Researcher: What makes this site chemically awkward for a small helical binder? The target is an SRPBCC domain-containing protein from a Chloroflexia bacterium.

Modeller: It mixes grease and charge at close quarters. Target Phe160, Leu161, Val164 and Leu172 want nonpolar partners, while target Arg128, Arg153, Arg165, Glu158 and Glu171 sit among them and want opposite charges. Everything I describe, poses and outcomes alike, is what a structure prediction model expects, and real binding may differ.

Researcher: Here are the sequences, each numbered from its first residue.

Target: MIHKIHGELIVDDYGMVTCRFERVLPYPAARVWRHLVDRRHLHEWLTSEPGGFIRPRAGSPVHLPTIGGAVIRGEVIDYEAERYLAIGWESADWLGGIVEWTLTPQEGETALAFQHSDERMGSSQATRTLANWHLALDMFEESLAGRPRTWNRDAWQEYFLHYVRTLPHAELQ

Starting binder, 64 residues: MKKTKEEEYREKLERLKEKFREKAKKRPLTEKELELFSFYIYLKDFGGGPEESDELDEIEKLLD

Structure prediction before any mutation:
């Protein structure tokens, strides 16, 4: 079954921009959590190569070599095992901000809420961020199912075109 | 010319940006133009740099 659940853009009264996704994963939260934080799987959905890591302990560094070649550096802000992970995030290509995973158990399944928030995210950056995370979260689900795939430009373009049709383009200004 | 390949590539990126911007000021981009814009953004964000200069040239040709 293919889920084309699109992310949302939320802008608060103070200019904080949040890209949000909600997914239902057919696995217990403990399994989703282990897969999220297990460095042996990060290259299946988030990084371009093995060797990236997220250590789920507040204050721990984050190191993620991305598909575009940049290395995201950051820090774990907070976590609660099997429930919540928040990371402070820096990258030249993705802007900085806070990235959060919230896992809610639901009768053998997991409701995932994912957010990427930043005060400096303009509409162009938001469309790119939504497209990037849409594909990355699809790949996370495929990795969970034991069927990881490689980053696919055509899929990214499909998602980007969807978001660009609903949001203004700062790159065009 | 004394420009490096990297400088020429960045100039092409900026020139294409302005072309998309000017078209969008006049009317919504067509579906074909949106597809070209998506390739432009992909090359800008994920591309290998000046080695993909010919792809930017092709985008510009199809946009004109």
């Amino acid at each position: 079954m293919i889920h084309k659940i699109h992310g949302e853009l939320i802008v608060d009264d103070y200019g904080m921009v949040t890209c949000r996704f909600e997914r239902v994963l057919p696995y217990p939260a403990a399994r989703v959590w282990r897969h999220l934080v297990d460095r042996r799987h990060l290259h299946e959905w988030l990084t371009s190569e093995p060797g990236g890591f997220i250590r789920p302990r507040a204050g721990s560094p984050v190191h993620l070599p991305t598909i575009g070649g940049a290395v995201i550096r950051g820090e774990v802000i907070d976590y609660e095992a099997e429930r919540y992970l928040a990371i402070g995030w820096e990258s030249a290509d993705w802007l900085g901000g806070i990235v959060e995973w919230t896992l809610t158990p639901q009768e053998g399944e997991t409701a995932l809420a994912f957010q990427h928030s930043d005060e400096r995210m303009g509409s162009s950056q938001a469309t790119r961020t939504l497209a990037n995370w849409h594909l990355a979260l699809d790949m996370f689900e495929e990795s969970l199912a034991g069927r990881p795939r490689t980053w696919n430009r055509d899929a990214w373009q499909e998602y980007f075109l969807h978001y660009v049709r609903t949001l203004p383009h700062a790159e065009l200004q | 010319m004394k420009k490096t390949k990297e400088e020429e590539y960045r100039e092409k990126l900026e020139r294409l940006k302005e072309k998309f911007r000017e078209k969008a000021k006049k009317r919504p981009l067509t579906e074909k133009e949106l597809e070209l814009f998506s390739f432009y953004i992909y090359l800008k964000d994920f591309g290998g740099g000046p080695e993909e200069s010919d792809e930017l040239d092709e985008i510009e040709k199809l946009l004109d």

Modeller: Helix 2 of the binder supplies most of the contacts, with help from helix 1 and the loop between them.

Researcher: Suppose someone swaps in Arg10Glu/Ile41Val. Is that a predicted upgrade for binding? Arg10, on helix 1, has no steady target contact. Ile41, on helix 2, packs against target Arg128, Trp156, Phe160 and Glu171.

Modeller: No, the prediction is more of a wash, so the starting design remains the working design. Glu10 still touches nothing steadily, and Val41 loses only Glu171. Probably valine is greasy enough to do most of isoleucine's job here.

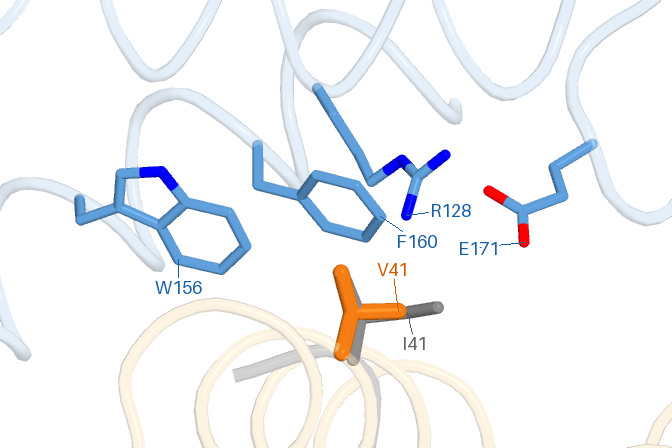
Ile41Val with target Arg128, Trp156, Phe160 and Glu171; the old side chain is gray, the new one orange and the target's residues blue. In every panel, a dashed line is a polar contact in that particular model; a bond that most other predictions lack is treated as absent in the text.

Researcher: Can I order Asp45Trp without worrying about losing predicted binding? Asp45, on helix 2, forms a salt bridge with target Arg128.

Modeller: Yes, predicted binding should improve by a large margin, and this becomes the working design. Trp45 packs on Arg128 instead. A broad aromatic face can suit an arginine, which may repay the lost salt bridge. Elsewhere, Phe37 gains target Val164 and Tyr40 gains a hydrogen bond to target Glu171.

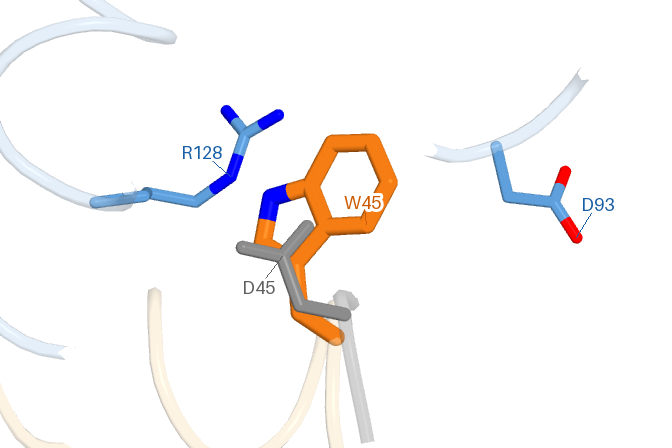
Asp45Trp beside target Asp93 and Arg128.

Researcher: Is Phe46Ser predicted to give the target a stronger partner than the working design? Phe46, on helix 2, packs on target Trp151 and Trp156.

Modeller: No, a far weaker one is predicted, so the working design stands. The model no longer settles on a docked arrangement, so there are no new contacts to read. Serine is small and polar, and likely leaves the two tryptophans without a greasy partner.

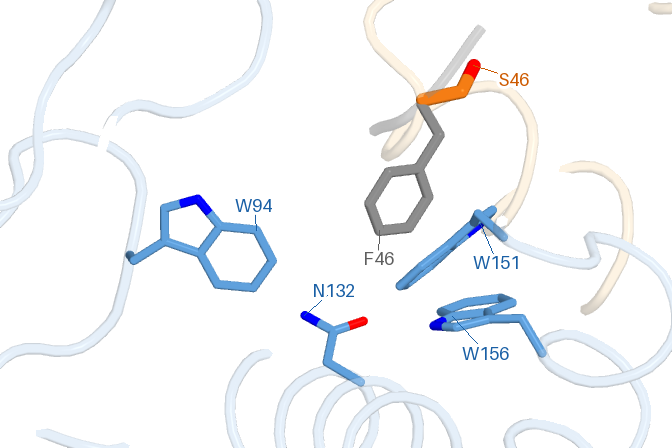
Phe46Ser, laid onto the earlier design's pose, near target Trp94, Asn132, Trp151 and Trp156.

Researcher: Does Glu31Lys reduce the binder's predicted affinity for the target? Glu31, on helix 2, forms a salt bridge with target Arg165.

Modeller: Yes, the model expects it to reduce affinity greatly, and the working design is unchanged. Again the docked position becomes uncertain. The likely reason is charge: lysine would set positive against positive at Arg165.

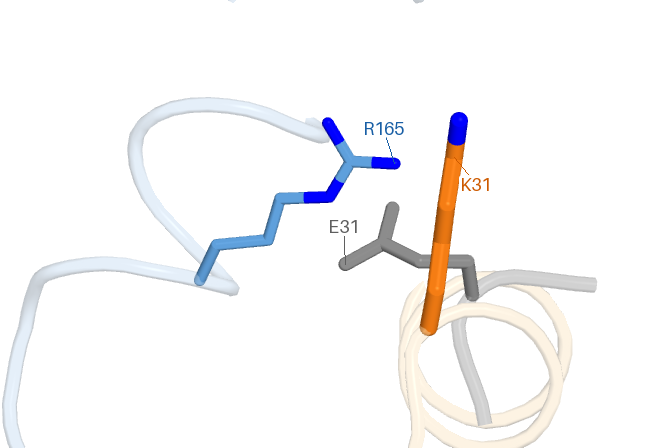
Glu31Lys facing target Arg165.

Researcher: Is the Ser38Arg/Tyr42Arg design predicted to bind better or worse than the working design? Both residues are on helix 2. Ser38 packs on target Gln157, Phe160 and Leu161; Tyr42 packs on target Arg153 and Trp156 and hydrogen-bonds to target Trp151.

Modeller: Much worse, by prediction, so it is not carried forward. The model finds no dependable placement. Two added positive charges near target Arg153 and Arg165 probably hurt, though the pair can't say which mutation matters more.

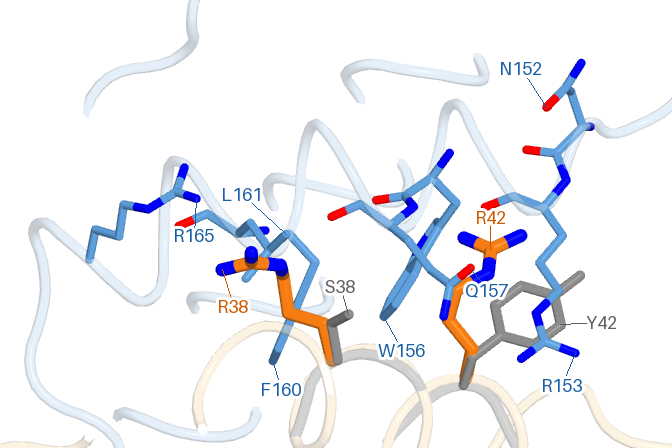
Ser38Arg/Tyr42Arg, laid onto the earlier design's pose, with target Asn152, Arg153, Trp156, Gln157, Phe160, Leu161 and Arg165.

Researcher: Suppose someone swaps in Leu34Lys/Trp45Arg. Is that a predicted upgrade? Leu34, on helix 2, lightly touches target Leu161, Val164, Arg165 and Leu172, and Trp45 packs on target Arg128.

Modeller: No, a steep downgrade is predicted, and the working design stays put. The model loses confidence in the docked pose. Both mutations bring positive charge close to a target arginine, a plausible shared cause, but their effects aren't separated.

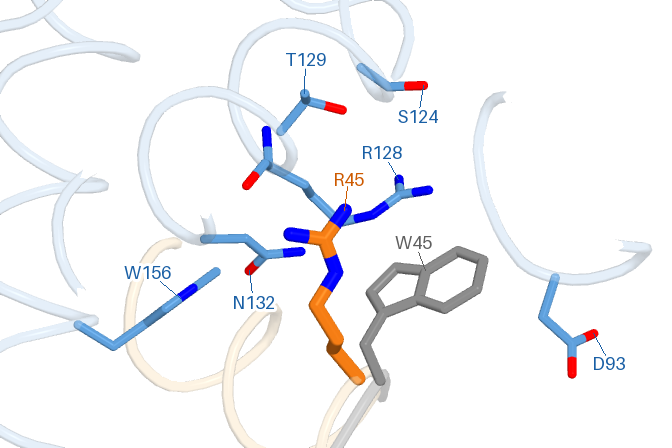
Trp45Arg, laid onto the earlier design's pose, near target Asp93, Ser124, Arg128, Thr129, Asn132 and Trp156.

Researcher: Can I order Tyr40Met/Ile41Val without worrying about losing predicted binding? On helix 2, Tyr40 hydrogen-bonds to target Glu171 and Ile41 now packs on target Phe160.

Modeller: No, predicted binding likely drops a long way, so we keep the working design. Met40 touches nothing steadily, while Val41 reaches Phe160 and Trp156. Phe37 loses target Val164 and His169, and Lys44 loses its salt bridge with Glu171. Methionine can't replace tyrosine's hydrogen bond, which may contribute. Valine at 41 looked harmless earlier, but in a different background.

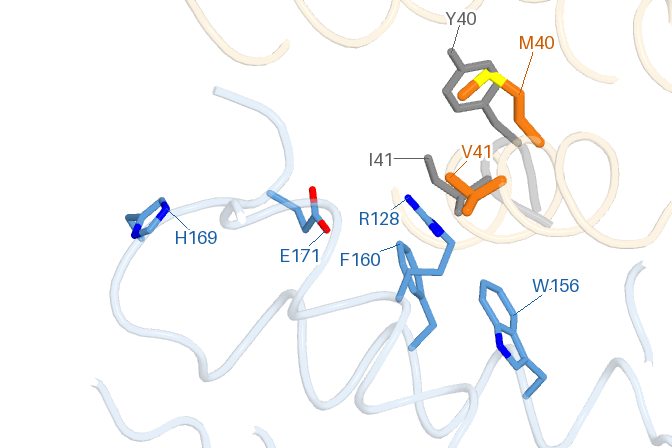
Tyr40Met/Ile41Val with target Arg128, Trp156, Phe160, His169 and Glu171.

Researcher: Could you check whether Ile41Leu/Tyr42Asp is predicted to give the target a stronger partner? Ile41 packs on target Phe160; Tyr42 packs on target Arg153 and Trp156 and hydrogen-bonds to target Trp151.

Modeller: No, a much weaker one is expected, and the working design holds. No trustworthy pose emerges. Aspartate could in principle attract Arg153, but it gives up tyrosine's aromatic ring beside Trp156, a likely cost. Leucine's share is unknown.

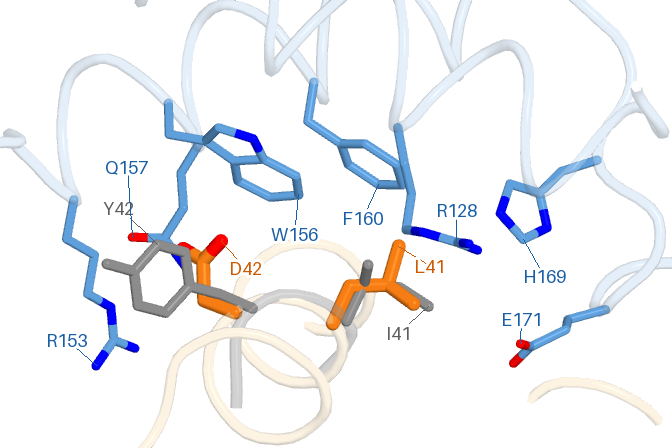
Ile41Leu/Tyr42Asp, laid onto the earlier design's pose, with target Arg128, Arg153, Trp156, Gln157, Phe160, His169 and Glu171.

Researcher: Does Ser38Val, alone, reduce the binder's predicted affinity? Ser38 packs on target Gln157, Phe160 and Leu161.

Modeller: Yes, a large reduction is predicted, so Ser38 stays in the working design. Yet Val38 packs on the same three residues. The visible losses are nearby: Tyr40's hydrogen bond to target Glu171 and Tyr42's to target Trp151, though Tyr42 now packs on Trp151 instead. These contacts don't fully explain so big a drop.

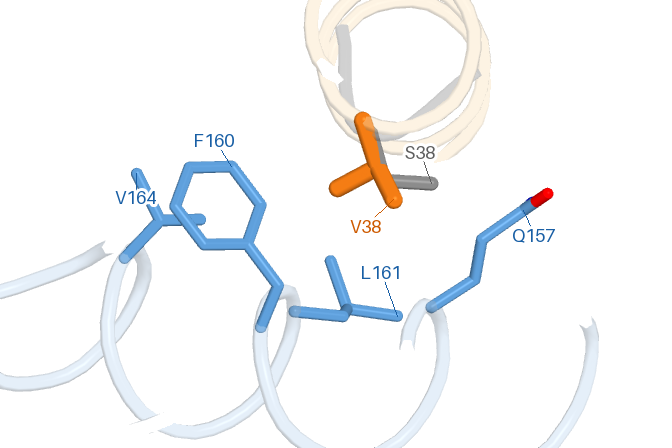
Ser38Val against target Gln157, Phe160, Leu161 and Val164.

Researcher: Is Phe37Lys/Phe46Arg predicted to bind better or worse than the working design? Phe37, on helix 2, packs on target Phe160, Val164, His169, Glu171 and Leu172; Phe46 packs on target Trp151 and Trp156.

Modeller: Worse, the model predicts, so neither mutation is kept. The binder docks differently: Lys37 lies on target Tyr84 and Arg46 pairs with target Glu90. Swapping two greasy rings for charges probably removes the reason to sit at the original site.

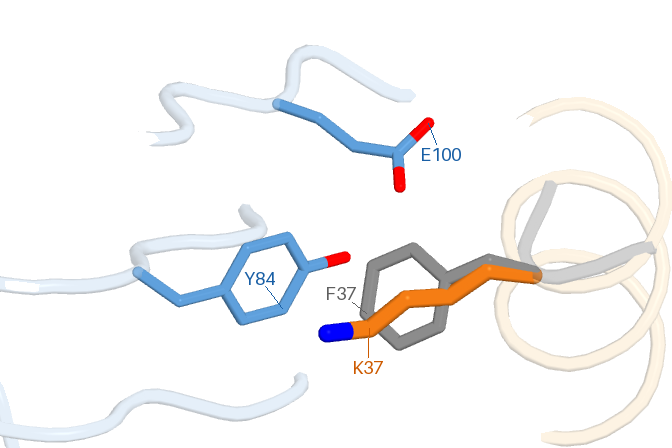
Phe37Lys near target Tyr84 and Glu100, with the old binder laid onto the new pose.

Researcher: Suppose someone swaps in Arg21Gln/Phe37Ile. Is that a predicted upgrade? Arg21, on helix 1, grazes target Glu171 and Gln173, and Phe37 has the broad contacts just described.

Modeller: No, a downgrade is predicted, and the working design remains. Gln21 only grazes Leu172, and Ile37 keeps just Phe160 and Leu172. Leu34 gains Val164, but Leu29 loses Leu172, and Tyr40 and Lys44 lose their polar links to Glu171. Isoleucine is greasy but smaller than phenylalanine, so it may cover too little; Arg21's part is unresolved.

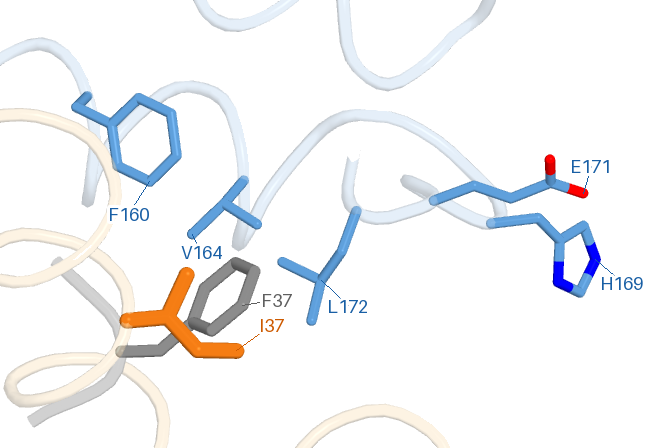
Phe37Ile with target Phe160, Val164, His169, Glu171 and Leu172.

Researcher: Can I order Leu29Met/Ile41Leu without worrying about a predicted loss? Leu29, in the loop before helix 2, packs on target Leu172; Ile41 packs on target Phe160.

Modeller: No, predicted binding likely falls sharply, so the working design doesn't change. The model can't place this binder confidently. Both replacements are still greasy, so polarity isn't the explanation; side-chain shape might be, but nothing here proves it.

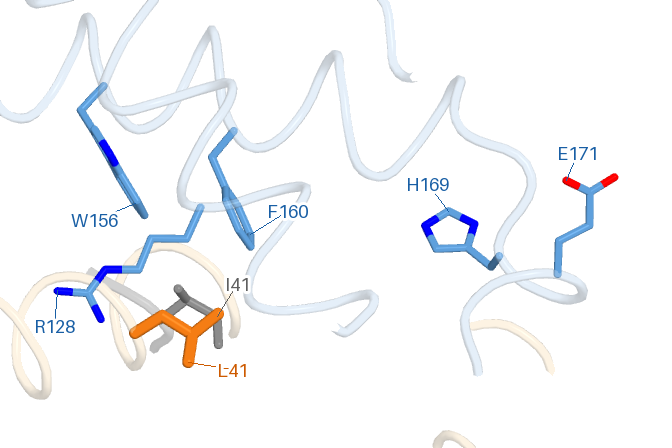
Ile41Leu near target Arg128, Trp156, Phe160, His169 and Glu171.

Researcher: Is Trp45Arg/Glu55Trp predicted to make a stronger partner? Trp45 packs on target Arg128, and Glu55, on helix 3, forms a salt bridge with target Arg153.

Modeller: No, a far weaker one by prediction, and the working design carries on. Confidence in the pose disappears. One mutation puts arginine near arginine and the other removes a negative charge that answers Arg153, so charge is the natural suspect for the pair.

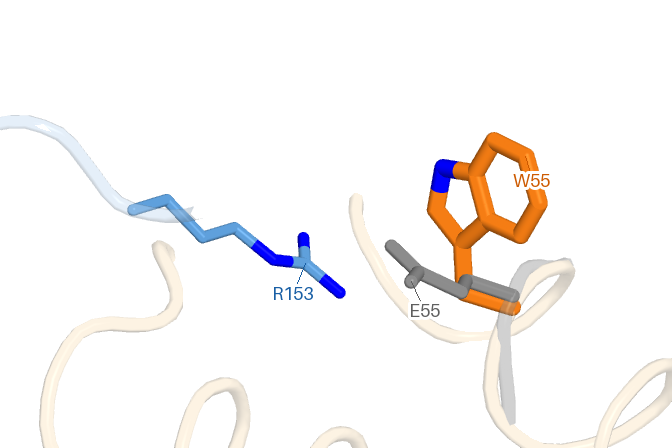
Glu55Trp, laid onto the earlier design's pose, beside target Arg153.

Researcher: Does Leu34Ile reduce predicted affinity? Leu34 makes only light contact with target Leu161, Val164, Arg165 and Leu172.

Modeller: Yes, greatly, according to the model, so leucine stays. Ile34 grazes only Leu161. Phe37 also loses Val164 and His169, and Tyr40 loses its hydrogen bond to Glu171. Both side chains are similarly greasy, so the different branching probably matters.

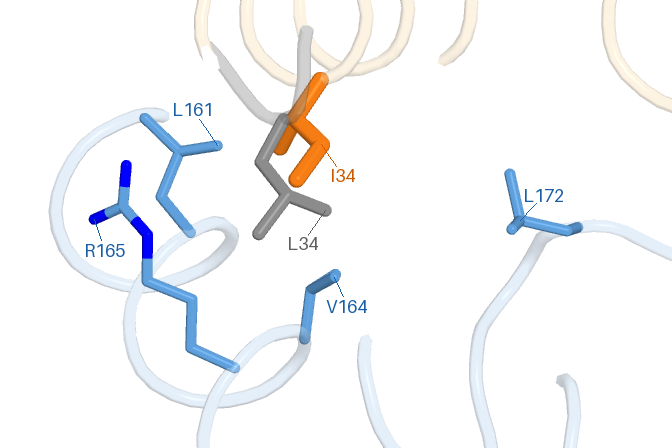
Leu34Ile with target Leu161, Val164, Arg165 and Leu172.

Researcher: Is Glu35Arg/Phe39Lys predicted to bind better or worse? Both are on helix 2: Glu35 just grazes target Leu161, and Phe39 packs on target Gln157.

Modeller: Better, by prediction, and it becomes the new working design. Arg35 forms a salt bridge with target Glu158 and packs on Leu161, despite lying near Arg165. Lys39 only brushes Arg153 and Gln157. Phe46 gains target Ile67, while Phe37 loses Val164. The new charge pairing with Glu158 is a likely benefit, but the mutations weren't separated.

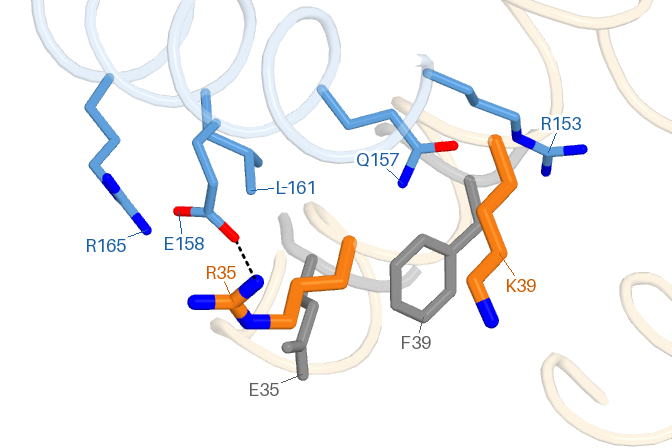
Glu35Arg/Phe39Lys with target Arg153, Gln157, Glu158, Leu161 and Arg165.

Researcher: Suppose someone swaps Ser38Val/Ile41Gln into that. Is it a predicted upgrade? Ser38 now hydrogen-bonds to target Gln157 and packs on Gln157, Phe160 and Leu161; Ile41 packs on target Phe160.

Modeller: Yes, an upgrade is predicted, and this is now the working design. Val38 keeps the packing without the hydrogen bond. Gln41 stays on Phe160 and adds a hydrogen bond to Glu171, which a polar side chain can do and isoleucine's can't. Leu34 gains Leu161 and Tyr42 gains Gln157. Val38 fared badly alone, so its value seems to depend on its surroundings.

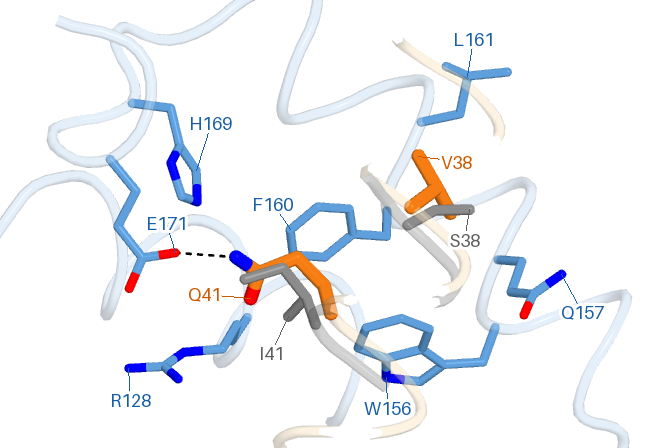
Ser38Val/Ile41Gln with target Arg128, Trp156, Gln157, Phe160, Leu161, His169 and Glu171.

Researcher: Can I order Lys17Gly/Leu34Phe without worrying about a predicted loss? Lys17, on helix 1, packs on target Glu171; Leu34 packs on target Leu161 and Val164.

Modeller: No, predicted binding likely drops heavily, so the working design is kept. Gly17 has no steady contact, and Phe34 holds only Val164, although Arg21 gains Leu172. Losing a positive side chain beside Glu171 may hurt, as may the bulkier ring; the pair doesn't distinguish them.

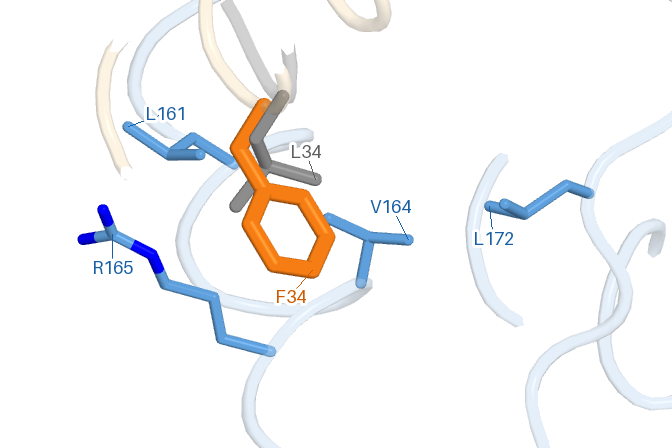
Leu34Phe with target Leu161, Val164, Arg165 and Leu172.

Researcher: Which design finishes as the overall best?

Modeller: The one carrying Glu35Arg, Ser38Val, Phe39Lys, Ile41Gln and Asp45Trp, predicted to be far better than the start.

Final binder: MKKTKEEEYREKLERLKEKFREKAKKRPLTEKELRLFVKYQYLKWFGGGPEESDELDEIEKLLD

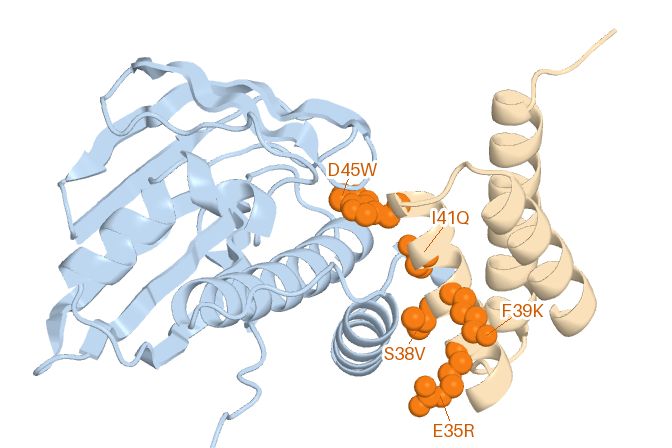
The whole final complex, target pale blue and binder pale orange, with side chains that differ from the start as orange spheres.

Researcher: So what does this target want from a binder?

Modeller: The predictions favor a greasy stripe on helix 2, edged with well-matched charges. Keep leucine at 34, where isoleucine alone fares far worse and lysine or phenylalanine fail in pairs. Keep phenylalanine at 46 for target Trp151 and Trp156, and probably at 37 for the cluster that includes Phe160 and Leu172. Position 45 favors tryptophan over aspartate on Arg128; arginine there appears only in failing pairs.

For charge, keep Glu31 opposite Arg165, and probably Glu55 opposite Arg153 and Lys17 beside Glu171. Arg35 and Lys39 help as a pair, with Arg35 meeting Glu158. Tyr42 looks worth keeping, since both replacements sit in failing pairs, and Tyr40 perhaps too.

Positions 38 and 41 call for caution: valine and glutamine help together in the later background, while valine at 38 alone hurts in the earlier one. Above all, the predictions advise against adding positive charge beside the target's arginines without a nearby acid to answer it, and against trimming the aromatic rings at 37 and 46.